# Reshaping a minibinder against a bacteriocin-protection protein

The target is a bacteriocin-protection protein from Bacteroidota, and the sequence used here may be a single domain of it. The site of interest spans strands and neighbouring helices and loops, mixing hydrophobic side chains with charged ones, many of them lysines.

Target sequence: METKDGKQAIYAKTRKDWRTWLSQNSQTEKSVWLILYHKKSDVQSVNLVEATEEALCFGWIDSLCKKRDAESYYLTFSHRNPKTSKWSKPNRERAERMIKENLMTEFGQKLIDIAKATGKWEPTDTEK

The binder is a helical miniprotein of 64 residues.

Starting sequence: MTEKEAYDRIWEKIAELDKLIAEGKLTDEIDEEYEAWAKQWFKDPEMLEEMLEILEHVAEKAYR

Here is the predicted structure of the unmutated complex.
Amino acid sequence: METKDGKQAIYAKTRKDWRTWLSQNSQTEKSVWLILYHKKSDVQSVNLVEATEEALCFGWIDSLCKKRDAESYYLTFSHRNPKTSKWSKPNRERAERMIKENLMTEFGQKLIDIAKATGKWEPTDTEK
Amino acid sequence: MTEKEAYDRIWEKIAELDKLIAEGKLTDEIDEEYEAWAKQWFKDPEMLEEMLEILEHVAEKAYR
């Protein structure tokens, strides 16, 4: 098992593999490093767009990006904090697309519902 | 996208990230080790486009 700074690092060859990990672990684990390989690498992996979309479906969001080697990098994924997290326009659009495509799960929808109820979903006149 | 266009957009995004960090809206999600590694990408337009995608994604975190 690979680790980075004492936290588990995992590899997902495909979008489906990443979604499977999220389905099994996203509601019990606090965070993970996901290993992503660059487009030019001979090693396949879930890509940034796919990884971000699937994470959102389970109420997760990425943060820290760190170098791994010449062909790969780490991206931290963790559960979105419903008390402090606001939803960006890109993330709102991403969520709407995931719902339309029937990929959103109850776990991601719950966080969306909380955000709408607490004023963290839609921007105010002073927000960008 | 041309190499110059990608390079210009990368620096513009880095400046945006620096501003967000200074304002306390974002923690430093891209460090000096990543930046040094990314210098290997500047001669490859496809890698520059991927770098820009990563930086734009990091900037989104200021609004999470």
């Amino acid at each position: 098992m690979e680790t980075k700074d004492g936290k588990q690092a995992i590899y997902a060859k495909t979008r489906k593999d990443w979604r499977t990990w999220l389905s099994q672990n996203s509601q019990t684990e606090k965070s993970v490093w996901l290993i992503l390989y660059h487009k030019k690498s001979d090693v396949q992996s879930v890509n940034l767009v796919e990884a971000t979309e699937e994470a959102l479906c389970f109420g997760w969001i990425d943060s820290l990006c760190k170098k791994r080697d010449a062909e790969s990098y780490y991206l931290t994924f963790s559960h979105r904090n419903p008390k402090t997290s606001k939803w960006s326009k890109p993330n709102r659009e991403r969520a709407e697309r995931m719902i339309k495509e029937n990929l959103m799960t109850e776990f991601g929808q719950k966080l969306i519902d909380i955000a709408k109820a607490t004023g963290k979903w839609e921007p105010t006149d002073t927000e960008k | 996208m041309t190499e110059k266009e990608a390079y210009d957009r990368i620096w513009e995004k880095i400046a945006e990230l620096d501003k967000l960090i200074a304002e306390g809206k974002l923690t430093d999600e891209i460090d000096e080790e990543y930046e040094a590694w990314a210098k290997q990408w500047f001669k490859d337009p496809e890698m520059l486009e991927e770098m820009l995608e990563i930086l734009e994604h990091v900037a989104e975190k200021a609004y999470r």

All structures and effects on binding described here are computed, not measured. Each variant is built from the best design so far, called the incumbent, and compared with it. The first incumbent is the starting design, which has no reliable placement on the target.

## Variant 1: E33→D, M47→Y and I54→L

If E33→D, M47→Y and I54→L are made together, binding is predicted to suffer. The swaps shorten an acid in the binder's second helix and, in the third, introduce an aromatic ring and move the branch point of a hydrophobic side chain. Neither design has a dependable pose, so contacts cannot explain the loss. The starting design stays.

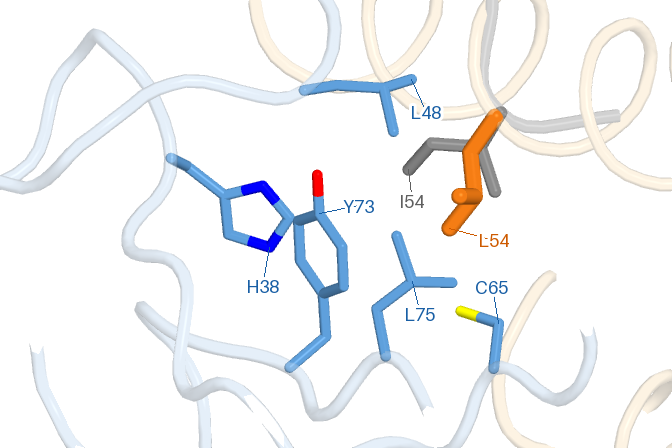
The I54→L swap near target H38, L48, C65 and Y73, with the old side chain in gray, the new one in orange and target residues in blue. Here and below, any dashes link polar atoms that lie close in one sampled model; a bond that most other predictions lack is treated as absent in the text.

## Variant 2: K61→R

K61→R leaves predicted binding about the same. Arginine preserves the positive charge and long reach of lysine at this third-helix position, and the binder still finds no definite place on the target. The swap is not kept.

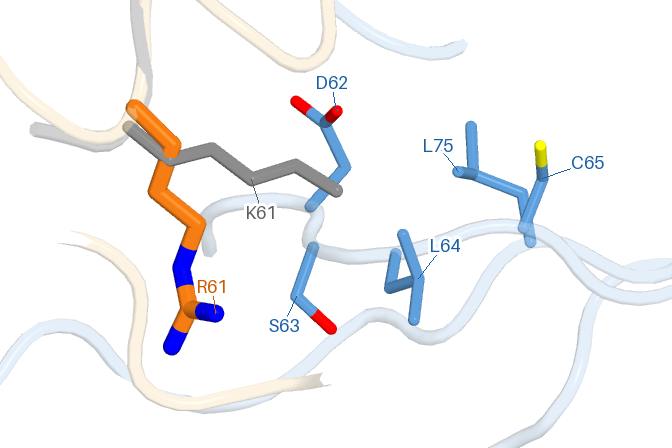
The K61→R swap with target D62, S63, L64 and C65.

## Variant 3: E50→T

With E50→T, the binder is expected to hold more loosely than the incumbent. Threonine removes a negative charge from the third helix and is generally less comfortable in helices than glutamate. Either effect could matter, but there is no trustworthy pose to check them against. E50 stays.

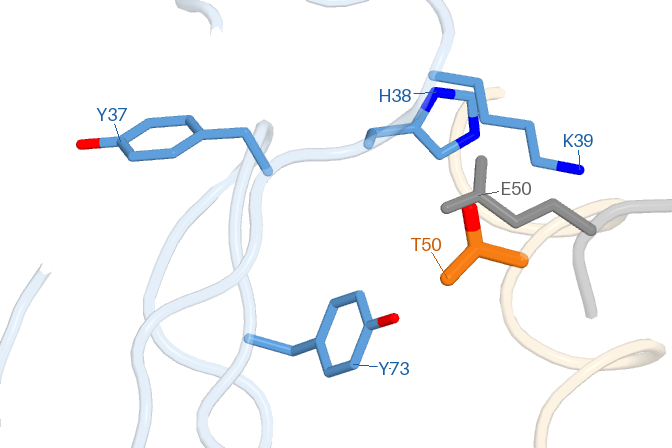
The E50→T swap with target Y37, H38, K39 and Y73.

## Variant 4: K61→F

The K61→F variant looks, in the prediction, like a better binder than the incumbent. A well-defined pose appears, with binder F61 lying against the target strand formed by D62, S63, L64 and C65. A flat, nonpolar ring can cover both backbone and side-chain atoms along a strand, which may be why it achieves what the flexible, charged lysine and arginine do not. This variant becomes the incumbent.

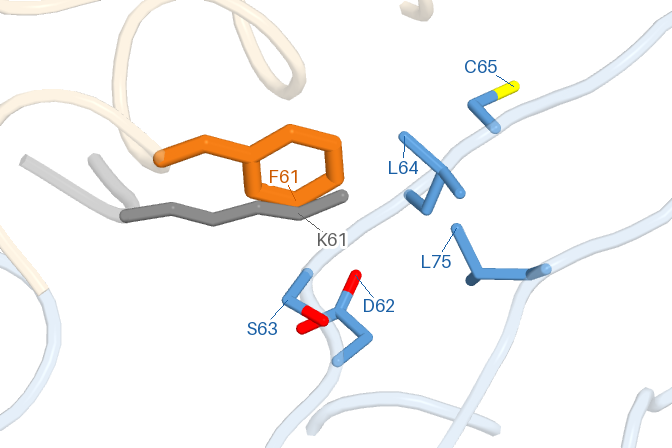
The K61→F swap with target D62, S63, L64 and C65.

## Variant 5: F61→M

If F61→M is made, modelled binding weakens. Phenylalanine rests along target D62 to C65, whereas with methionine the binder's placement becomes uncertain. Since methionine is also hydrophobic, the ring's shape and rigidity probably matter as well as its greasiness. F61 stays.

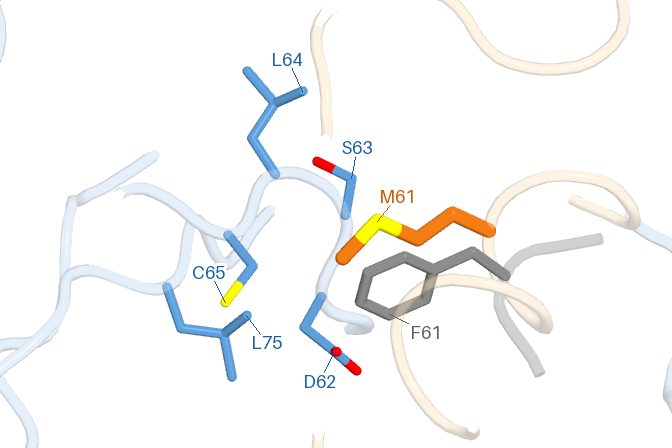
The F61→M swap beside target residues D62 to C65 and L75.

## Variant 6: E50→W, F61→R and Y63→N

Together, E50→W, F61→R and Y63→N leave a far weaker predicted binder. In the incumbent, binder E50 hydrogen-bonds to target H38 and the backbone of K39, binder F61 covers the strand, and binder Y63 only grazes target K86 and S88. The variant has no settled pose and is dropped. Earlier single swaps make positions 50 and 61 the likely culprits, although their shares cannot be separated here.

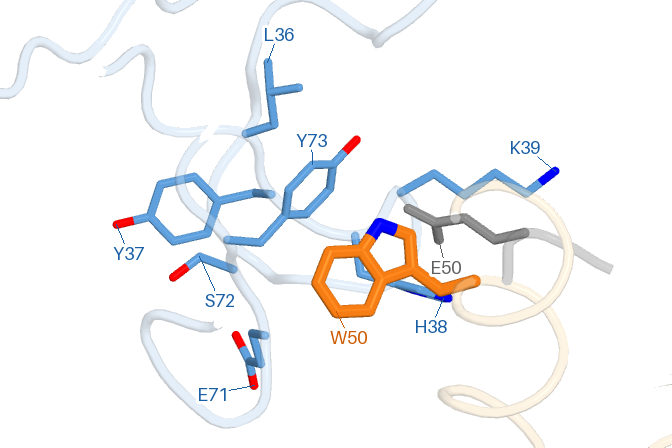
The E50→W swap with target Y37, H38, K39 and Y73.

## Variant 7: I54→W

A looser grip than the incumbent's is predicted for I54→W. Binder I54, in the third helix, sits against target Y73, and with tryptophan the complex is no longer well defined. The much larger side chain may not fit where the two surfaces already meet. I54 stays.

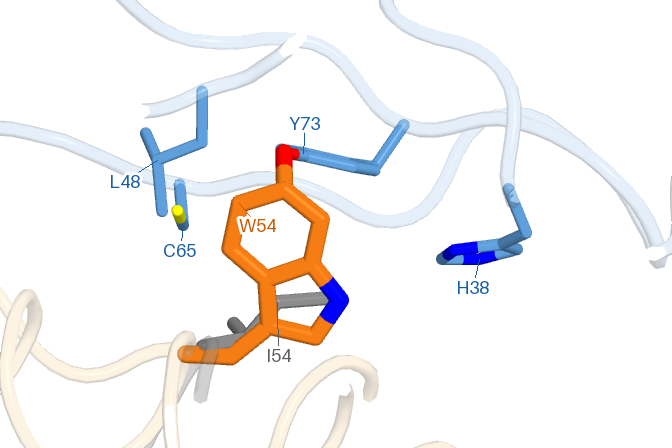
The I54→W swap with target H38, L48, C65 and Y73.

## Variant 8: W37→F

The W37→F variant looks neither better nor worse than the incumbent in predicted binding. From the second helix, W37 touches target H38, C65, K67 and Y73. The smaller ring retains H38 and K67 and reaches A70. Elsewhere, hydrogen bonds from binder Y34 to the target C65 backbone and from binder Q40 to target K67 disappear. Either aromatic residue seems adequate here, and the incumbent is unchanged.

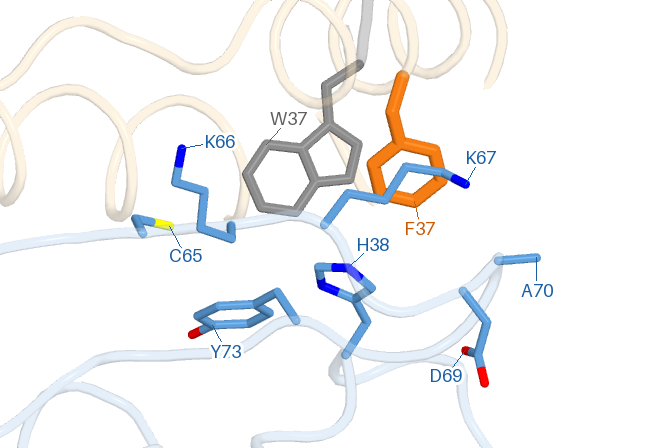
The W37→F swap with target H38, C65, K67, A70 and Y73.

## Variant 9: E33→D, W37→N and E60→Q

If E33→D, W37→N and E60→Q are combined, binding is expected to decline. In the incumbent, binder E33 forms a salt bridge with target K66, and binder E60 forms one with target R94 while touching P90. The swaps shorten the first acid, neutralize the second and replace the broad ring of W37 with a small amide. Any of these could account for the loss of a reliable pose, and none is kept.

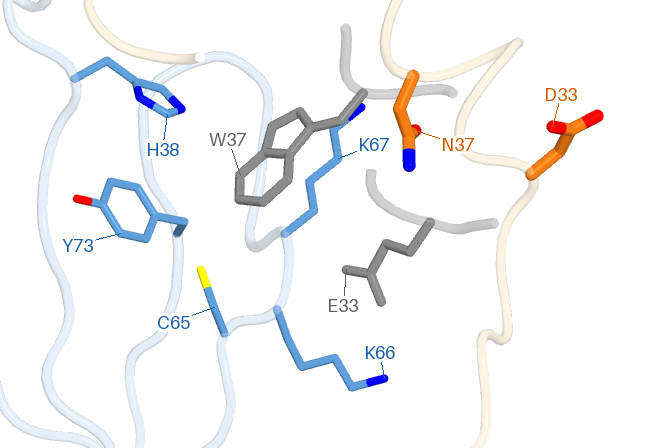
The W37→N and E33→D swaps laid onto the earlier design's pose, with target H38, C65, K66, K67 and Y73.

## Variant 10: E33→W

E33→W leaves an about equally good binder in the prediction. Glutamate pairs with target K66 and hydrogen-bonds to the K67 backbone, while tryptophan lies across target C65, K66, K67 and Y73. Binder E46 also meets target K40, but binder W37 loses target K67 and Y73, and binder Y34 loses its hydrogen bond to the target backbone. The new contacts appear to replace old ones without a net gain, so E33 stays.

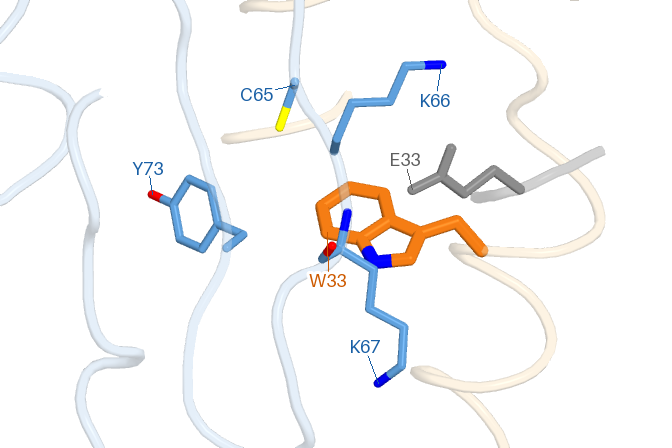
The E33→W swap with target C65, K66, K67 and Y73.

## Variant 11: Q40→G

With Q40→G, the modelled binder holds less tightly than the incumbent. Q40, in the second helix, hydrogen-bonds to target K67, and the glycine variant cannot be placed with confidence. That bond also vanishes with W37→F at no evident cost, so glycine's tendency to loosen helices may be the better explanation. Q40 stays.

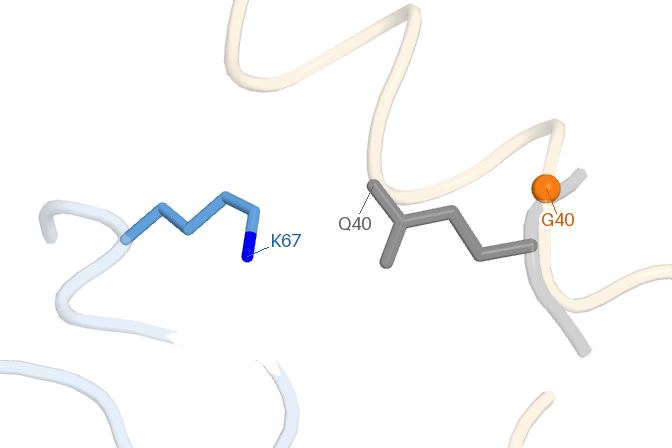
The Q40→G swap with target K67.

## Variant 12: H57→V

The H57→V variant is computed to be a worse binder than the incumbent. H57, in the third helix, nestles against target L48, T52 and D62 and hydrogen-bonds to D62. Valine is shorter and its side chain cannot make that bond, which plausibly explains why the pose becomes uncertain. The swap is discarded.

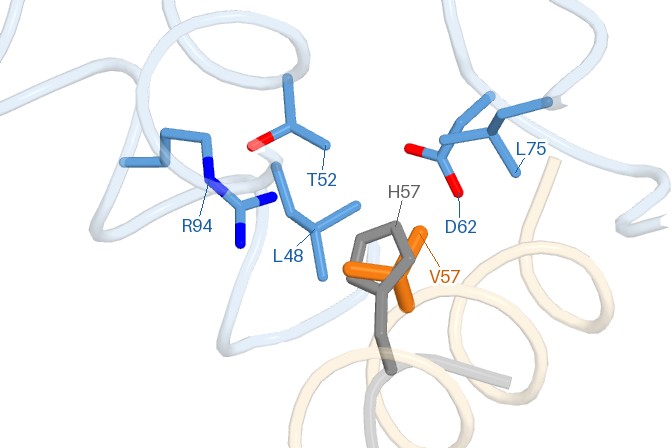
The H57→V swap with target L48, T52 and D62.

## Variant 13: H57→R

If H57→R is made, predicted binding is compromised. Arginine could in principle pair with target D62, yet no dependable pose emerges. Taken with the valine result, this suggests that the spot between target L48, T52 and D62 suits a compact ring able to hydrogen-bond. H57 stays.

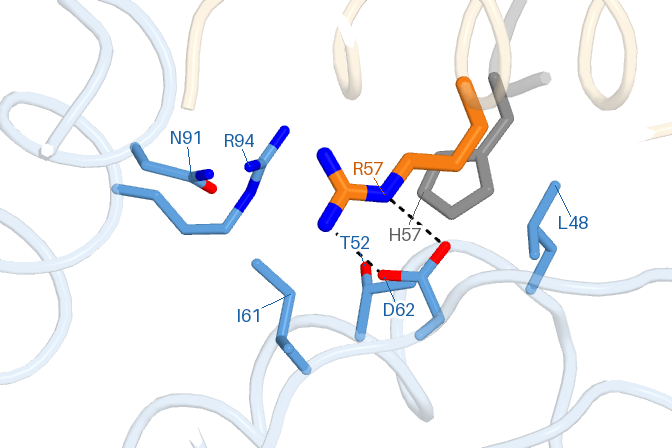
The H57→R swap with target L48, T52, D62 and R94.

## Variant 14: L48→A

L48→A leaves a far stronger predicted binder. This is the binder's own L48, in the third helix, and neither it nor the alanine makes lasting contact with the target. The pose shifts, however. Y7, in the binder's first helix, now hydrogen-bonds to target H38 and leans on H38 and K67. In the second helix, binder Y34 lets go of target C65, and binder W37 of target H38.

Trimming the leucine may let the helices settle differently and bring the first one into play, though the contacts do not establish the mechanism. This variant, carrying K61→F and L48→A, becomes the incumbent.

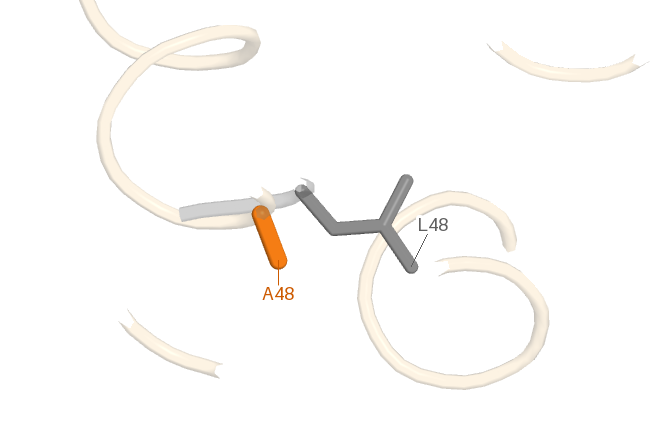
The binder's L48→A swap, with no target residue near enough to be drawn.

## Variant 15: A15→E

Binding on par with the incumbent is expected for A15→E. Neither residue at this first-helix position engages the target consistently. Farther away, binder R64 trades a hydrogen bond to target N91 for one to the D62 backbone and moves away from the like charge of target R94. The rearrangement brings no clear benefit, and A15 stays.

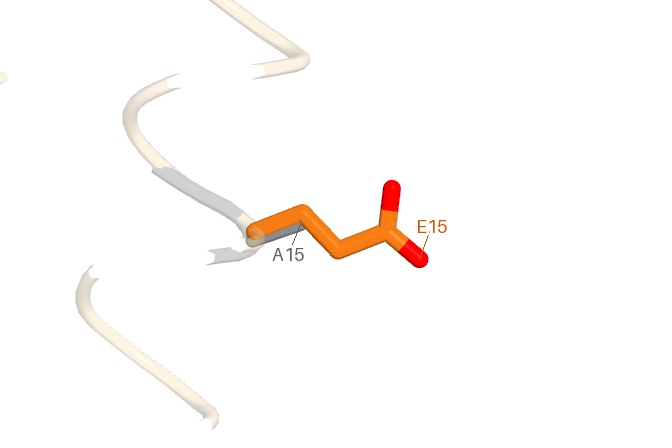
The A15→E swap, with no target residue close enough to show.

## Variant 16: M51→F, V58→N and E60→M

The variant with M51→F, V58→N and E60→M looks like a far worse binder in the prediction. All three swaps lie in the third helix. Binder M51 touches target H38, a contact that phenylalanine loses. Binder V58 rests on target C65, whereas asparagine meets L64 and C65 and hydrogen-bonds to the C65 backbone. Position 60 touches target P90 either way.

Among other changes, binder E53 leaves target L48 for a salt bridge with K39, and binder Y7 loses target K67. The new polar contacts may not repay the lost packing and the cost of shedding water, but no single swap can be blamed. The incumbent stands.

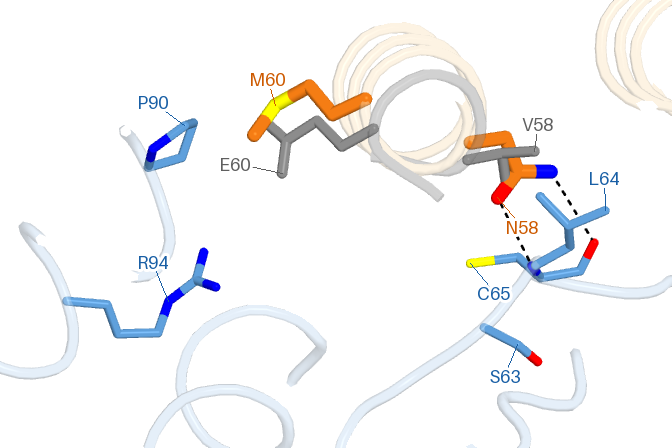
The V58→N and E60→M swaps with target L64, C65, P90 and R94.

## Variant 17: Y7→P

If Y7→P is made, binding is predicted to weaken. Tyrosine fits against target H38, K67 and A70 and hydrogen-bonds to H38 and the D69 backbone, while proline merely brushes A70. The salt bridge from binder D18 to target K66 also goes. Losing the ring and its hydroxyl probably matters, and proline may distort the first helix as well. Y7 stays.

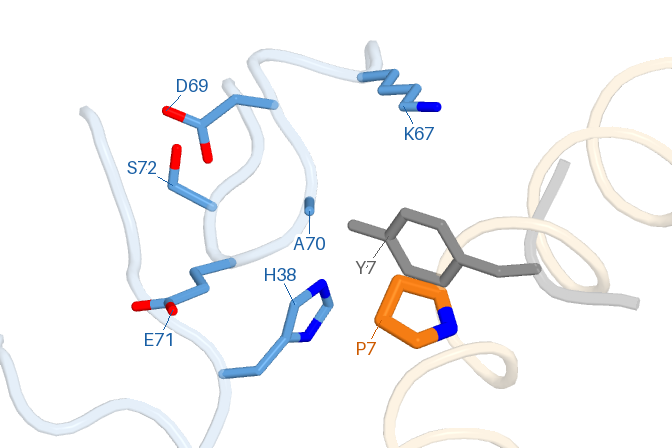
The Y7→P swap with target H38, K67, D69 and A70.

## Variant 18: E3→D, E16→Y and E56→D

E3→D, E16→Y and E56→D together leave a stronger binder in the prediction. Positions 3 and 16 lie in the first helix and 56 in the third, and none has a persistent target contact before or after. Elsewhere, binder E50, F61 and Y63 gain contact with target K39, C65 and K128 respectively, while binder M47 withdraws from target H38 and K40. The benefit seems indirect and cannot be assigned to any one swap. All three are kept.

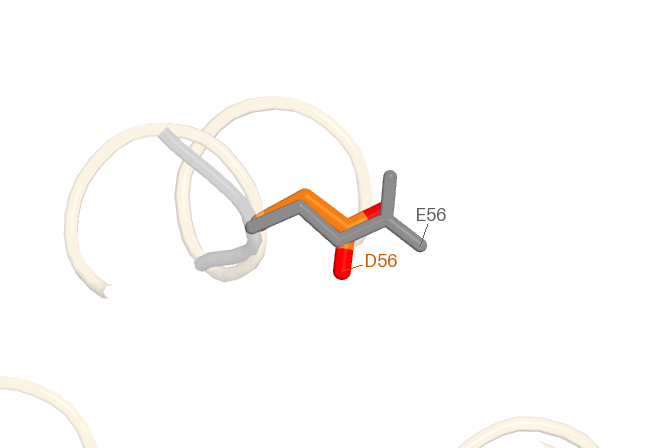
The E56→D swap, with no target residue within drawing range.

## The best design

Variant 18 is the best design overall and is predicted to bind far better than the start, with a confidently modelled interface. It carries E3→D, E16→Y, L48→A, E56→D and K61→F.

Final sequence: MTDKEAYDRIWEKIAYLDKLIAEGKLTDEIDEEYEAWAKQWFKDPEMAEEMLEILDHVAEFAYR

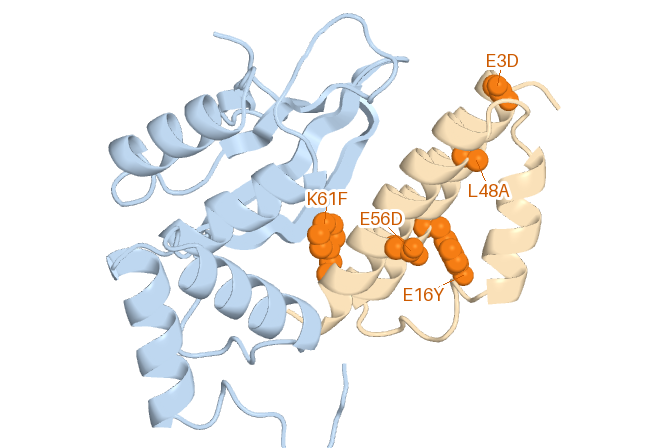
The whole final complex, with the target in pale blue, the binder in pale orange and side chains that differ from the start as orange spheres.

## What this target wants from a binder

The predictions favor an interface carried by the binder's first and third helices. On the third, the clearest preferences are phenylalanine at 61 along the target strand from D62 to C65, histidine at 57 beside target L48, T52 and D62, and glutamate at 50 for hydrogen bonds to target H38 and the K39 backbone. Moderately sized hydrophobic residues fill the gaps, with binder M51, I54 and V58 against target H38, Y73 and C65 respectively, though only position 54 is tested alone.

On the first helix, the predictions favor tyrosine at 7, which combines packing with hydrogen bonds around target H38 and D69. The final model also places binder W11 against target C65, K66, K67 and Y73, and pairs binder D8, D18, E60 and R64 with target K67, K66, R94 and D62 respectively. These contacts suggest a broad aromatic and complementary charges, although no variant isolates them.

Away from the contacts, the predictions favor alanine over leucine at binder position 48. They disfavor flexible side chains at 61, valine or arginine at 57, tryptophan at 54, threonine at 50, and helix-disrupting residues such as proline at 7 or glycine at 40.